Biochemist: The target is an HNH domain-containing protein from Actinomycetes, possibly just one domain of it, and the starting design is a 64-residue minibinder.

Target sequence: MDRAARLTLAVERQDGCCLWCGRRFGPLIPPTTEHLVPRVKGGPSIAANEAAACRRCNADRGHRGPVEWLAECRNRHGWAPQASLLATLLNALDLELDSMGGHRRARRYLAGQLRRCRSSC

Starting binder: MTLEELIELFLKKLKEQNIEIFYALQEFVKENPDDPEALKELLLDVGYMLGPEEVKEAKRVGGF

Predicted structure:
């Protein structure tokens, strides 16, 4: 499955809205691939690690972990991040990485995020 | 630059580069005349379509 197809699935899973700000995707707000575990942390380019975010949110997040970024998004007026979906996606990614084997850096990073998520998602 | 000046600048650039997005922005402005915070937010999204200088201006105007 190619990247465009994975992005389409992510948008559908998110009911057509940005994971972070909650705005509906459209011509003025197109979706972009959002890596849950960043590539620089060893995050693979697989559907389980890829969500959809608007370009602004993808850029604004920078290198922040997804749970830390979620907390910031929740504090912004008018934003509606999909917190329960994020938790679901992180747990599904954990299972997928465990099944695949390897990915030591990504798995360590994700374990930290899951611990944070239990206390704040 | 003012919010209104930025809107006009972005409309001019979009008319030259992407007529579909030009009409979409024009319609958004018409539908949201009294919501400057929504306009500031959206102009940042449009800035990412246009380029880094436009993003910089949108951040300055919007207070990002």
């Amino acid at each position: 499955m190619d990247r465009a197809a994975r992005l389409t699935l992510a948008v559908e899973r998110q009911d057509g809205c940005c994971l972070w700000c909650g705005r509906r995707f459209g011509p003025l707000i197109p979706p972009t691939t959002e890596h849950l575990v960043p590539r620089v942390k060893g995050g693979p380019s697989i559907a389980a690690n890829e969500a959809a975010a608007c370009r602004r949110c993808n850029a604004d997040r920078g290198h922040r972990g997804p749970v830390e970024w979620l907390a910031e998004c929740r504090n912004r007026h008018g934003w509606a991040p999909q917190a329960s979906l994020l938790a679901t996606l992180l747990n599904a990614l954990d299972l997928e990485l465990d099944s695949m084997g390897g990915h030591r850096r990504a798995r360590r990073y994700l374990a930290g995020q899951l611990r944070r998520c239990r206390s704040s998602c | 630059m003012t919010l209104e000046e930025l809107i006009e600048l972005f409309l001019k650039k979009l008319k030259e580069q992407n007529i579909e997005i030009f009409y979409a922005l024009q319609e958004f402005v018409k539908e949201n005349p009294d919501d400057p915070e929504a306009l500031k937010e959206l102009l940042l999204d449009v800035g990412y379509m246009l380029g880094p200088e436009e993003v910089k201006e949108a951040k300055r105007v919007g207070g990002f």

What does the site look like?

Structural biologist: The target's loops present Arg23 and a nonpolar stretch of Pro27, Leu28, Ile29 and Pro30, while Arg55, Arg56, Ala59 and Asp60 form a helical part of the site. Binder helix 2 meets the nonpolar stretch, and helix 3 reaches both parts. All the structures and binding effects we discuss come from computation rather than measurement.

Biochemist: Call the best design so far the template. What does p.Tyr48Gln, in helix 3, do in the first round?

Structural biologist: The predicted effect is negative. Binder Tyr48 lies against the target's Arg55, Arg56 and Ala59, and glutamine probably cannot replace that broad aromatic surface. The variant has no reliable placement on the target, so its contacts are unknown.

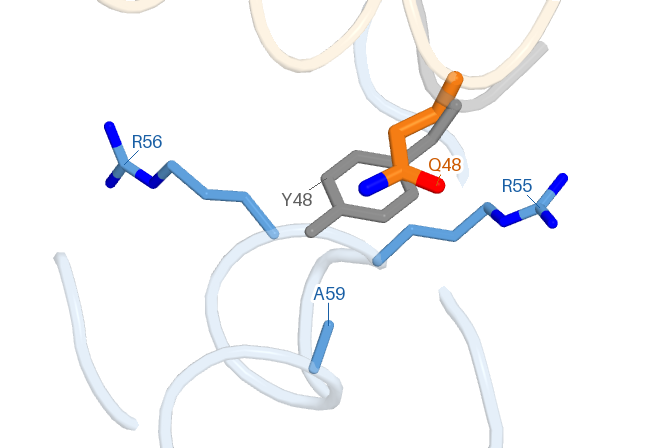
The p.Tyr48Gln substitution, with the old side chain gray, the new one orange, and target Arg55, Arg56 and Ala59 blue. Only one of the repeated predictions is pictured each time, with dashes for its possible hydrogen bonds; a bond that most other predictions lack is treated as absent in the text.

Biochemist: And p.Leu44Asp, one turn earlier?

Structural biologist: It underperforms badly in silico. Binder Leu44 rests on target Arg56, and with aspartate the binding arrangement becomes uncertain. An acid beside arginine may sound attractive, but arginine also has a hydrocarbon stem, which leucine may be covering.

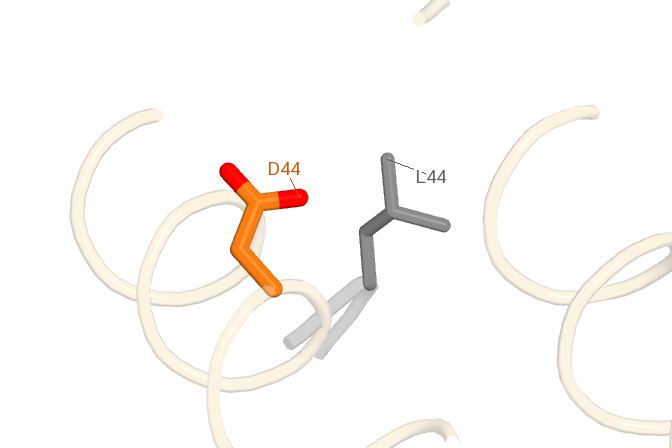
The p.Leu44Asp substitution, with the old binder laid onto the new pose and no target residue near enough to draw.

Biochemist: What about p.Leu42Tyr, also in helix 3?

Structural biologist: Predicted affinity is much lower. Binder Leu42 nestles against target Leu28 and Ile29. The tyrosine variant cannot be placed with confidence, but a large ring with a polar tip plausibly fits this nonpolar spot poorly.

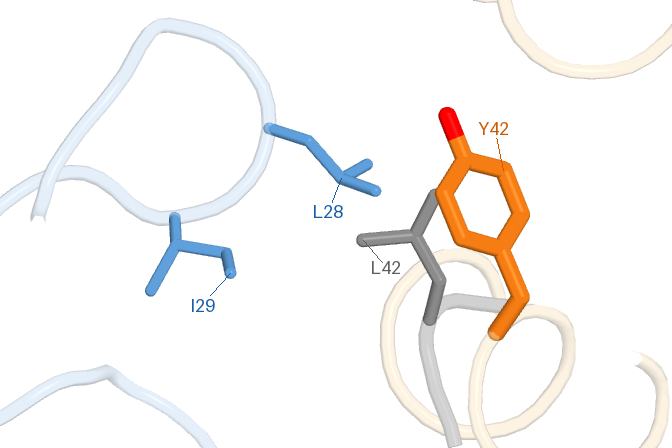
The p.Leu42Tyr substitution beside target Leu28 and Ile29.

Biochemist: How does the charge reversal p.Glu41Arg fare?

Structural biologist: It gives a far poorer predicted binder. Glu41, in binder helix 3, leans on target Arg56 and forms a salt bridge with it. Arginine would turn that attraction into repulsion, although there is no dependable model of the new complex to show it.

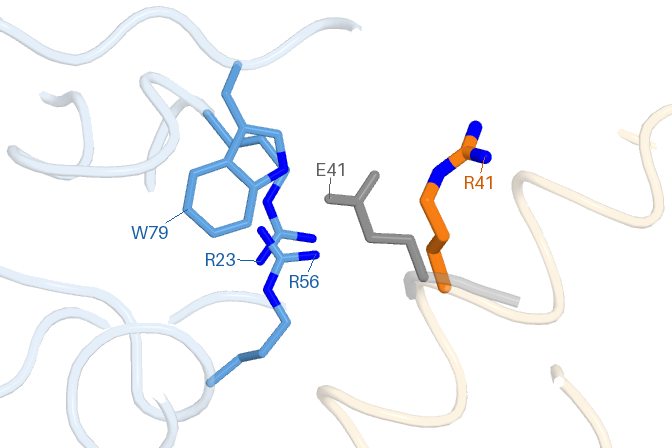
The p.Glu41Arg substitution with target Arg23, Arg56 and Trp79.

Biochemist: What happens with p.Leu44Glu?

Structural biologist: The predicted effect is strongly negative. Glutamate reaches farther than aspartate, yet the binder's position is again unresolved. This suggests that leucine's nonpolar contact with target Arg56 matters more here than an opposite charge.

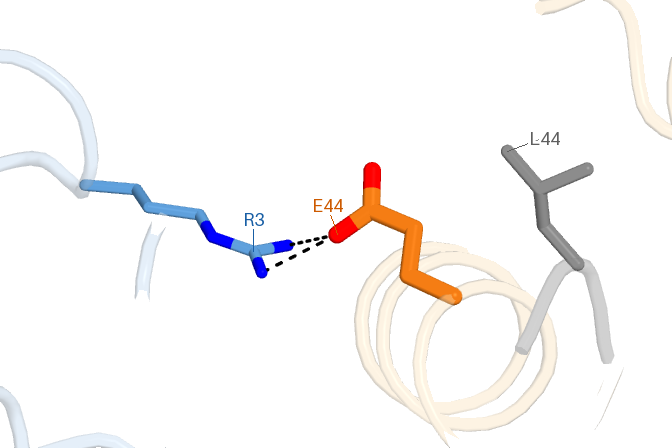
The p.Leu44Glu substitution with target Arg3, the old binder superimposed on the new pose.

Biochemist: And p.Leu44Tyr?

Structural biologist: It underperforms in silico, though less severely than the acids. The ring might preserve some of leucine's contact with target Arg56, but the modelled complex is too uncertain to tell.

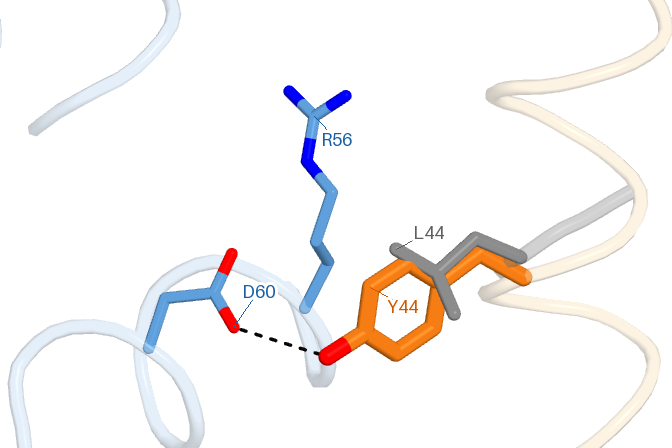
The p.Leu44Tyr substitution near target Arg56 and Asp60.

Biochemist: What comes of p.Glu41Asp?

Structural biologist: Predicted affinity is lower, so the starting design remains the template. Aspartate keeps the charge but is one carbon shorter, and may struggle to reach target Arg56 as glutamate does. Without a trustworthy pose, that remains an inference.

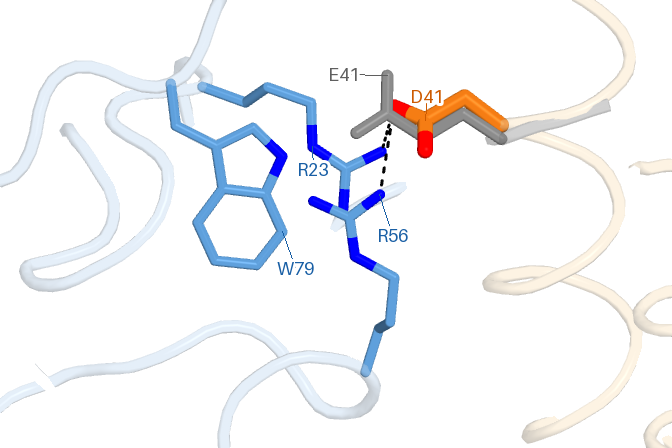
The p.Glu41Asp substitution with target Arg23, Arg56 and Trp79.

Biochemist: Moving to helix 2, what does p.Ile21Ala do?

Structural biologist: It gives a far better predicted binder and becomes the template. Binder Ile21 presses on target Pro27, whereas alanine only grazes Pro27 and Leu28. The binder's Glu20 and Ala24 now settle against that proline, while its Phe28 loses contact with target Leu28. Removing bulk probably lets the helix sit more comfortably along the loop.

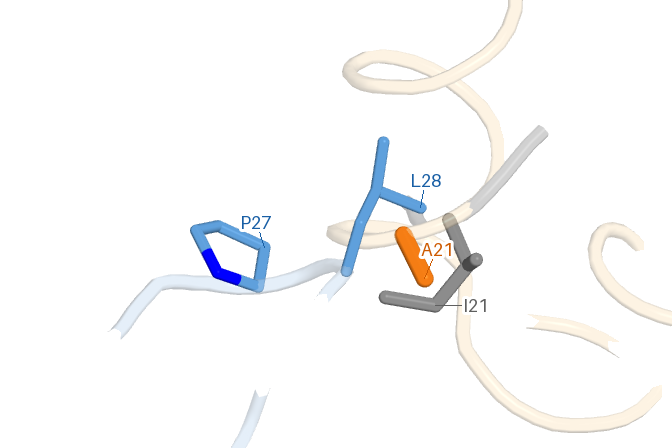
The p.Ile21Ala substitution beside target Pro27 and Leu28.

Biochemist: And p.Glu57Lys, in helix 4?

Structural biologist: The predicted effect is neutral, and the substitution is not kept. Neither side chain makes a lasting contact with the target, which probably explains why this charge reversal is tolerated.

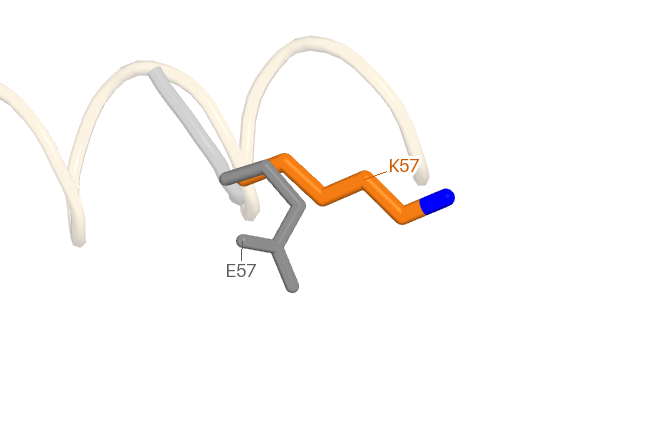
The p.Glu57Lys substitution, with no target residue close enough to show.

Biochemist: Back in helix 3, how does p.Met49Glu do?

Structural biologist: It is a poorer predicted binder. Binder Met49 covers target Leu28 and Pro30. Glutamate keeps the proline contact and gains a salt bridge to target Arg55, but gives up the leucine. The new ion pair apparently does not repay the lost nonpolar packing.

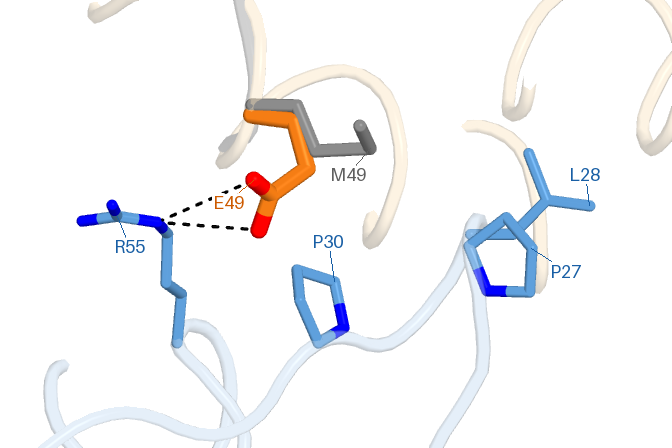
The p.Met49Glu substitution among target Pro27, Leu28, Pro30 and Arg55.

Biochemist: What does the round with p.Ala21Thr show?

Structural biologist: Predicted affinity is far lower. Where alanine merely brushes the loop, threonine forms a hydrogen bond to the backbone of target Pro27. However, binder Ala24 comes away from that proline, and binder Met49 from target Leu28. Accommodating the hydroxyl may shift the binder at the expense of its packing.

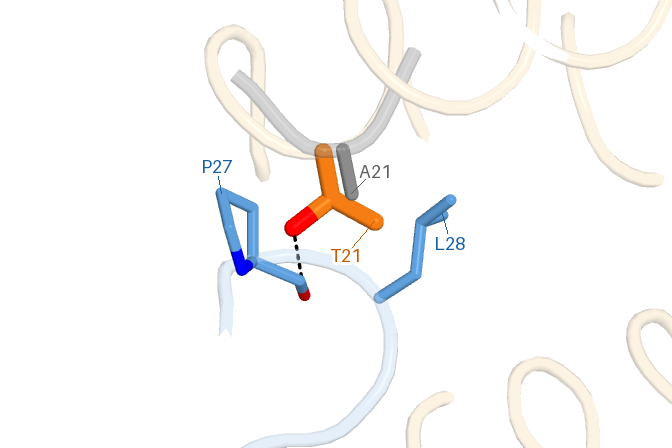
The p.Ala21Thr substitution beside target Pro27 and Leu28.

Biochemist: How about p.Asp45Trp, in helix 3?

Structural biologist: It underperforms by a wide margin in silico. Binder Asp45 makes a salt bridge with target Arg23, which bulky, uncharged tryptophan cannot supply. That loss is a likely cause, though no convincing bound arrangement emerges to inspect.

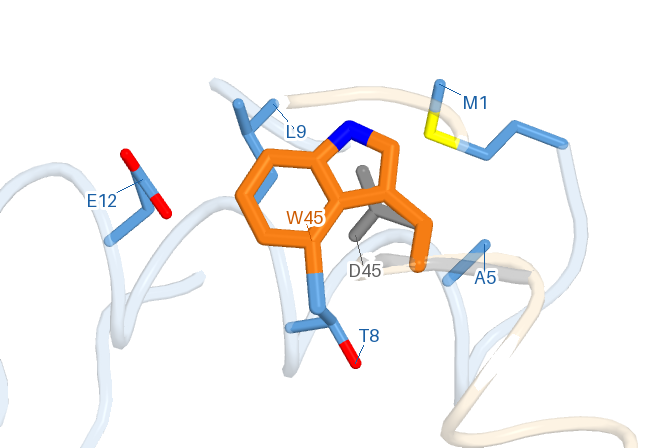
The p.Asp45Trp substitution with target Met1, Ala5, Thr8, Leu9 and Glu12, the old binder overlaid on the new pose.

Biochemist: And p.Leu42Ile?

Structural biologist: It outperforms the template in silico and is carried forward alongside Ala21. In the Ala21 template, binder Leu42 packs only against target Leu28, while isoleucine reaches target Ile29 too. Binder Phe28 also regains its contact with target Leu28. Branching nearer the backbone seems to fit this loop better, with no added bulk.

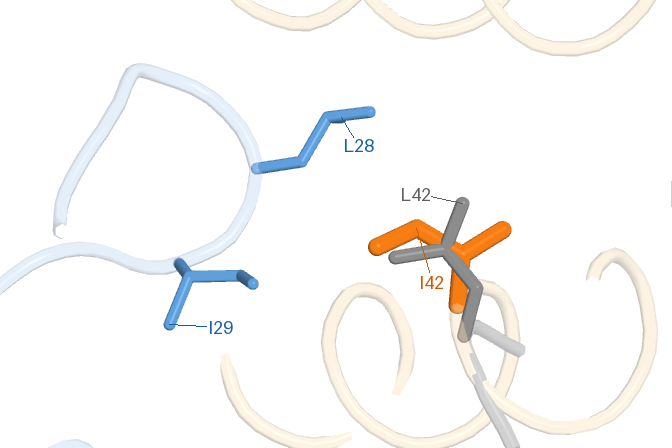
The p.Leu42Ile substitution beside target Leu28 and Ile29.

Biochemist: What does p.Asp45Phe do on that template?

Structural biologist: The predicted effect is sharply negative. Here binder Asp45 touches target Ile29 as well as pairing with target Arg23. The variant's placement is unreliable, but the results for both aromatic residues suggest a need for a small, charged side chain.

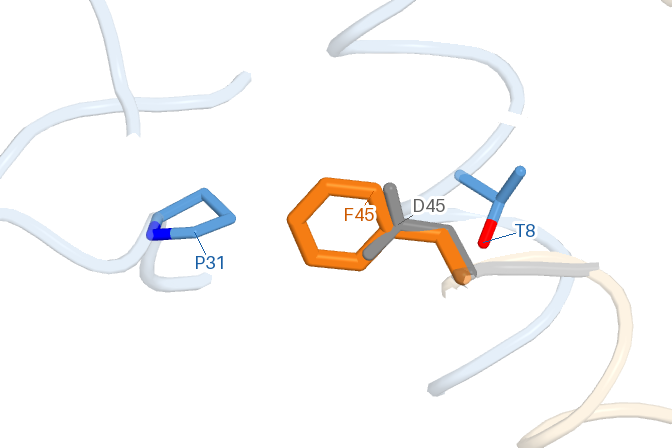
The p.Asp45Phe substitution with target Thr8 and Pro31, the old binder laid onto the new pose.

Biochemist: What about p.Ala21Val?

Structural biologist: Predicted affinity is essentially unchanged, so alanine stays. Valine likewise just skims target Pro27 and Leu28, and a new salt bridge between binder Glu41 and target Arg23 brings no evident benefit. Since valine resembles threonine in shape, threonine's problem is probably polarity, and isoleucine's its extra carbon.

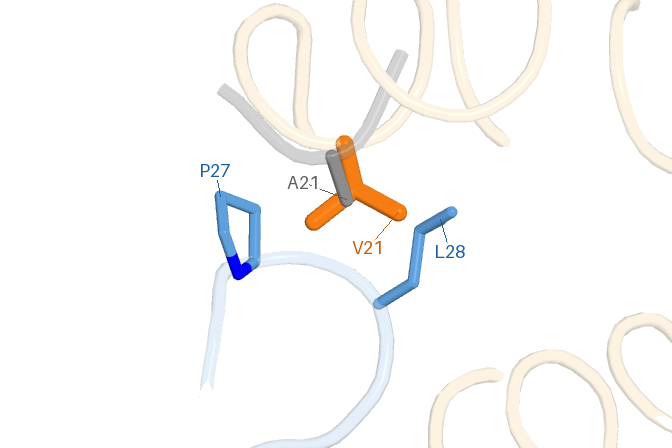
The p.Ala21Val substitution beside target Pro27 and Leu28.

Biochemist: How does p.Phe28Asp, in helix 2, turn out?

Structural biologist: It is a much poorer predicted binder. The binder's Phe28 rests on the target's Leu28, which aspartate hardly reaches. Binder Ile42 also loses target Leu28 and Ile29, and binder Tyr48 loses target Arg55. A short, charged side chain here appears to unsettle packing well beyond its own position.

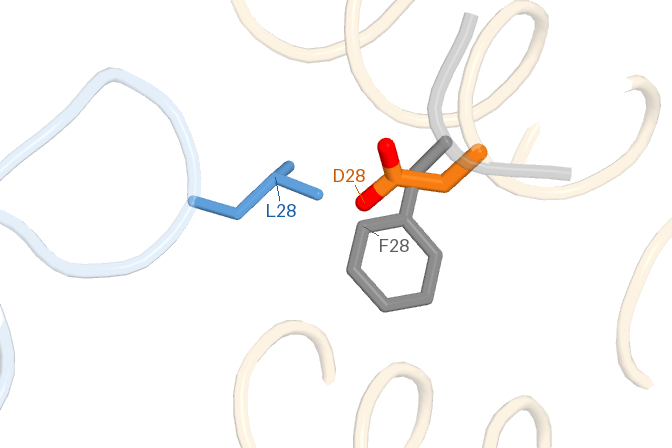
The p.Phe28Asp substitution next to target Leu28.

Biochemist: And p.Leu44Tyr, now with Ala21 and Ile42 in place?

Structural biologist: Predicted affinity is much lower, and leucine stays. Tyrosine retains the contact with target Arg56 and even adds a hydrogen bond to target Asp60, so the contacts do not explain the result.

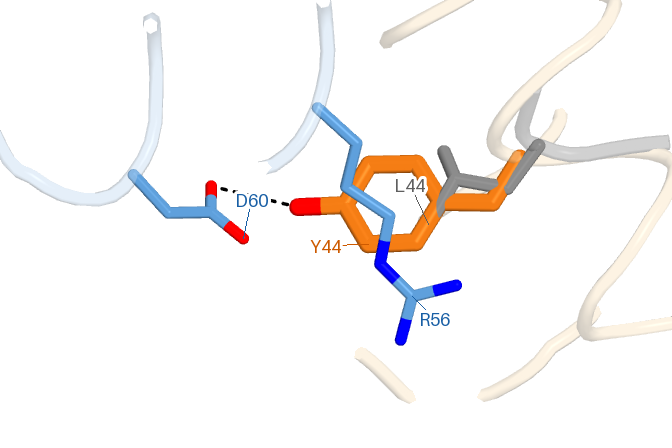
The p.Leu44Tyr substitution with target Arg56 and Asp60.

Biochemist: Which design ranks best overall?

Structural biologist: The one carrying p.Ile21Ala + p.Leu42Ile. It is a far better predicted binder than the start, and its interface is modelled with confidence.

Its sequence is: MTLEELIELFLKKLKEQNIEAFYALQEFVKENPDDPEALKEILLDVGYMLGPEEVKEAKRVGGF

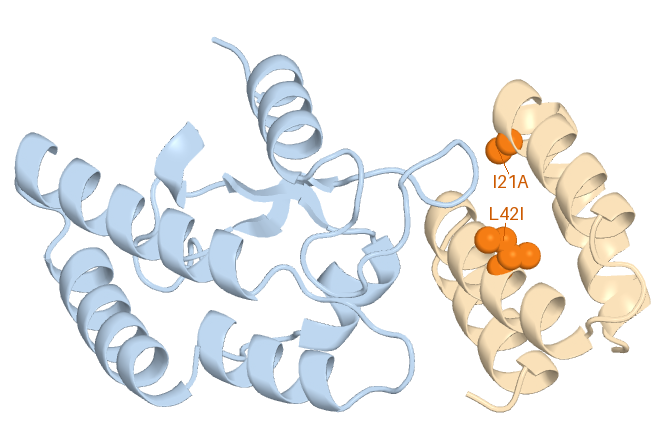
The whole final complex, with the target pale blue, the binder pale orange, and the side chains of p.Ile21Ala + p.Leu42Ile as orange spheres.

Biochemist: So what does this target want from a binder?

Structural biologist: The predictions favor a close, largely nonpolar fit over the target loop from Pro27 to Pro30. The binder supplies small Ala24, aromatic Phe28, branched Ile42 and flexible Met49, with its Glu20 also lying against target Pro27. Binder position 21 does best small and nonpolar, as alanine or valine.

Around the target's arginines, they favor acids at specific places: binder Glu41 for target Arg56, and binder Asp45 for target Arg23. Beside these, the binder's aliphatic Leu44 covers target Arg56, and its aromatic Tyr48 spans target Arg55, Arg56 and Ala59.

On the binder, they disfavor acids at 28, 44 and 49, tyrosine at 42 and 44, aromatic rings at 45, glutamine at 48, a shorter or positive side chain at 41, and isoleucine or threonine at 21. In these models, keeping the packing intact tends to count for more than adding a hydrogen bond or salt bridge.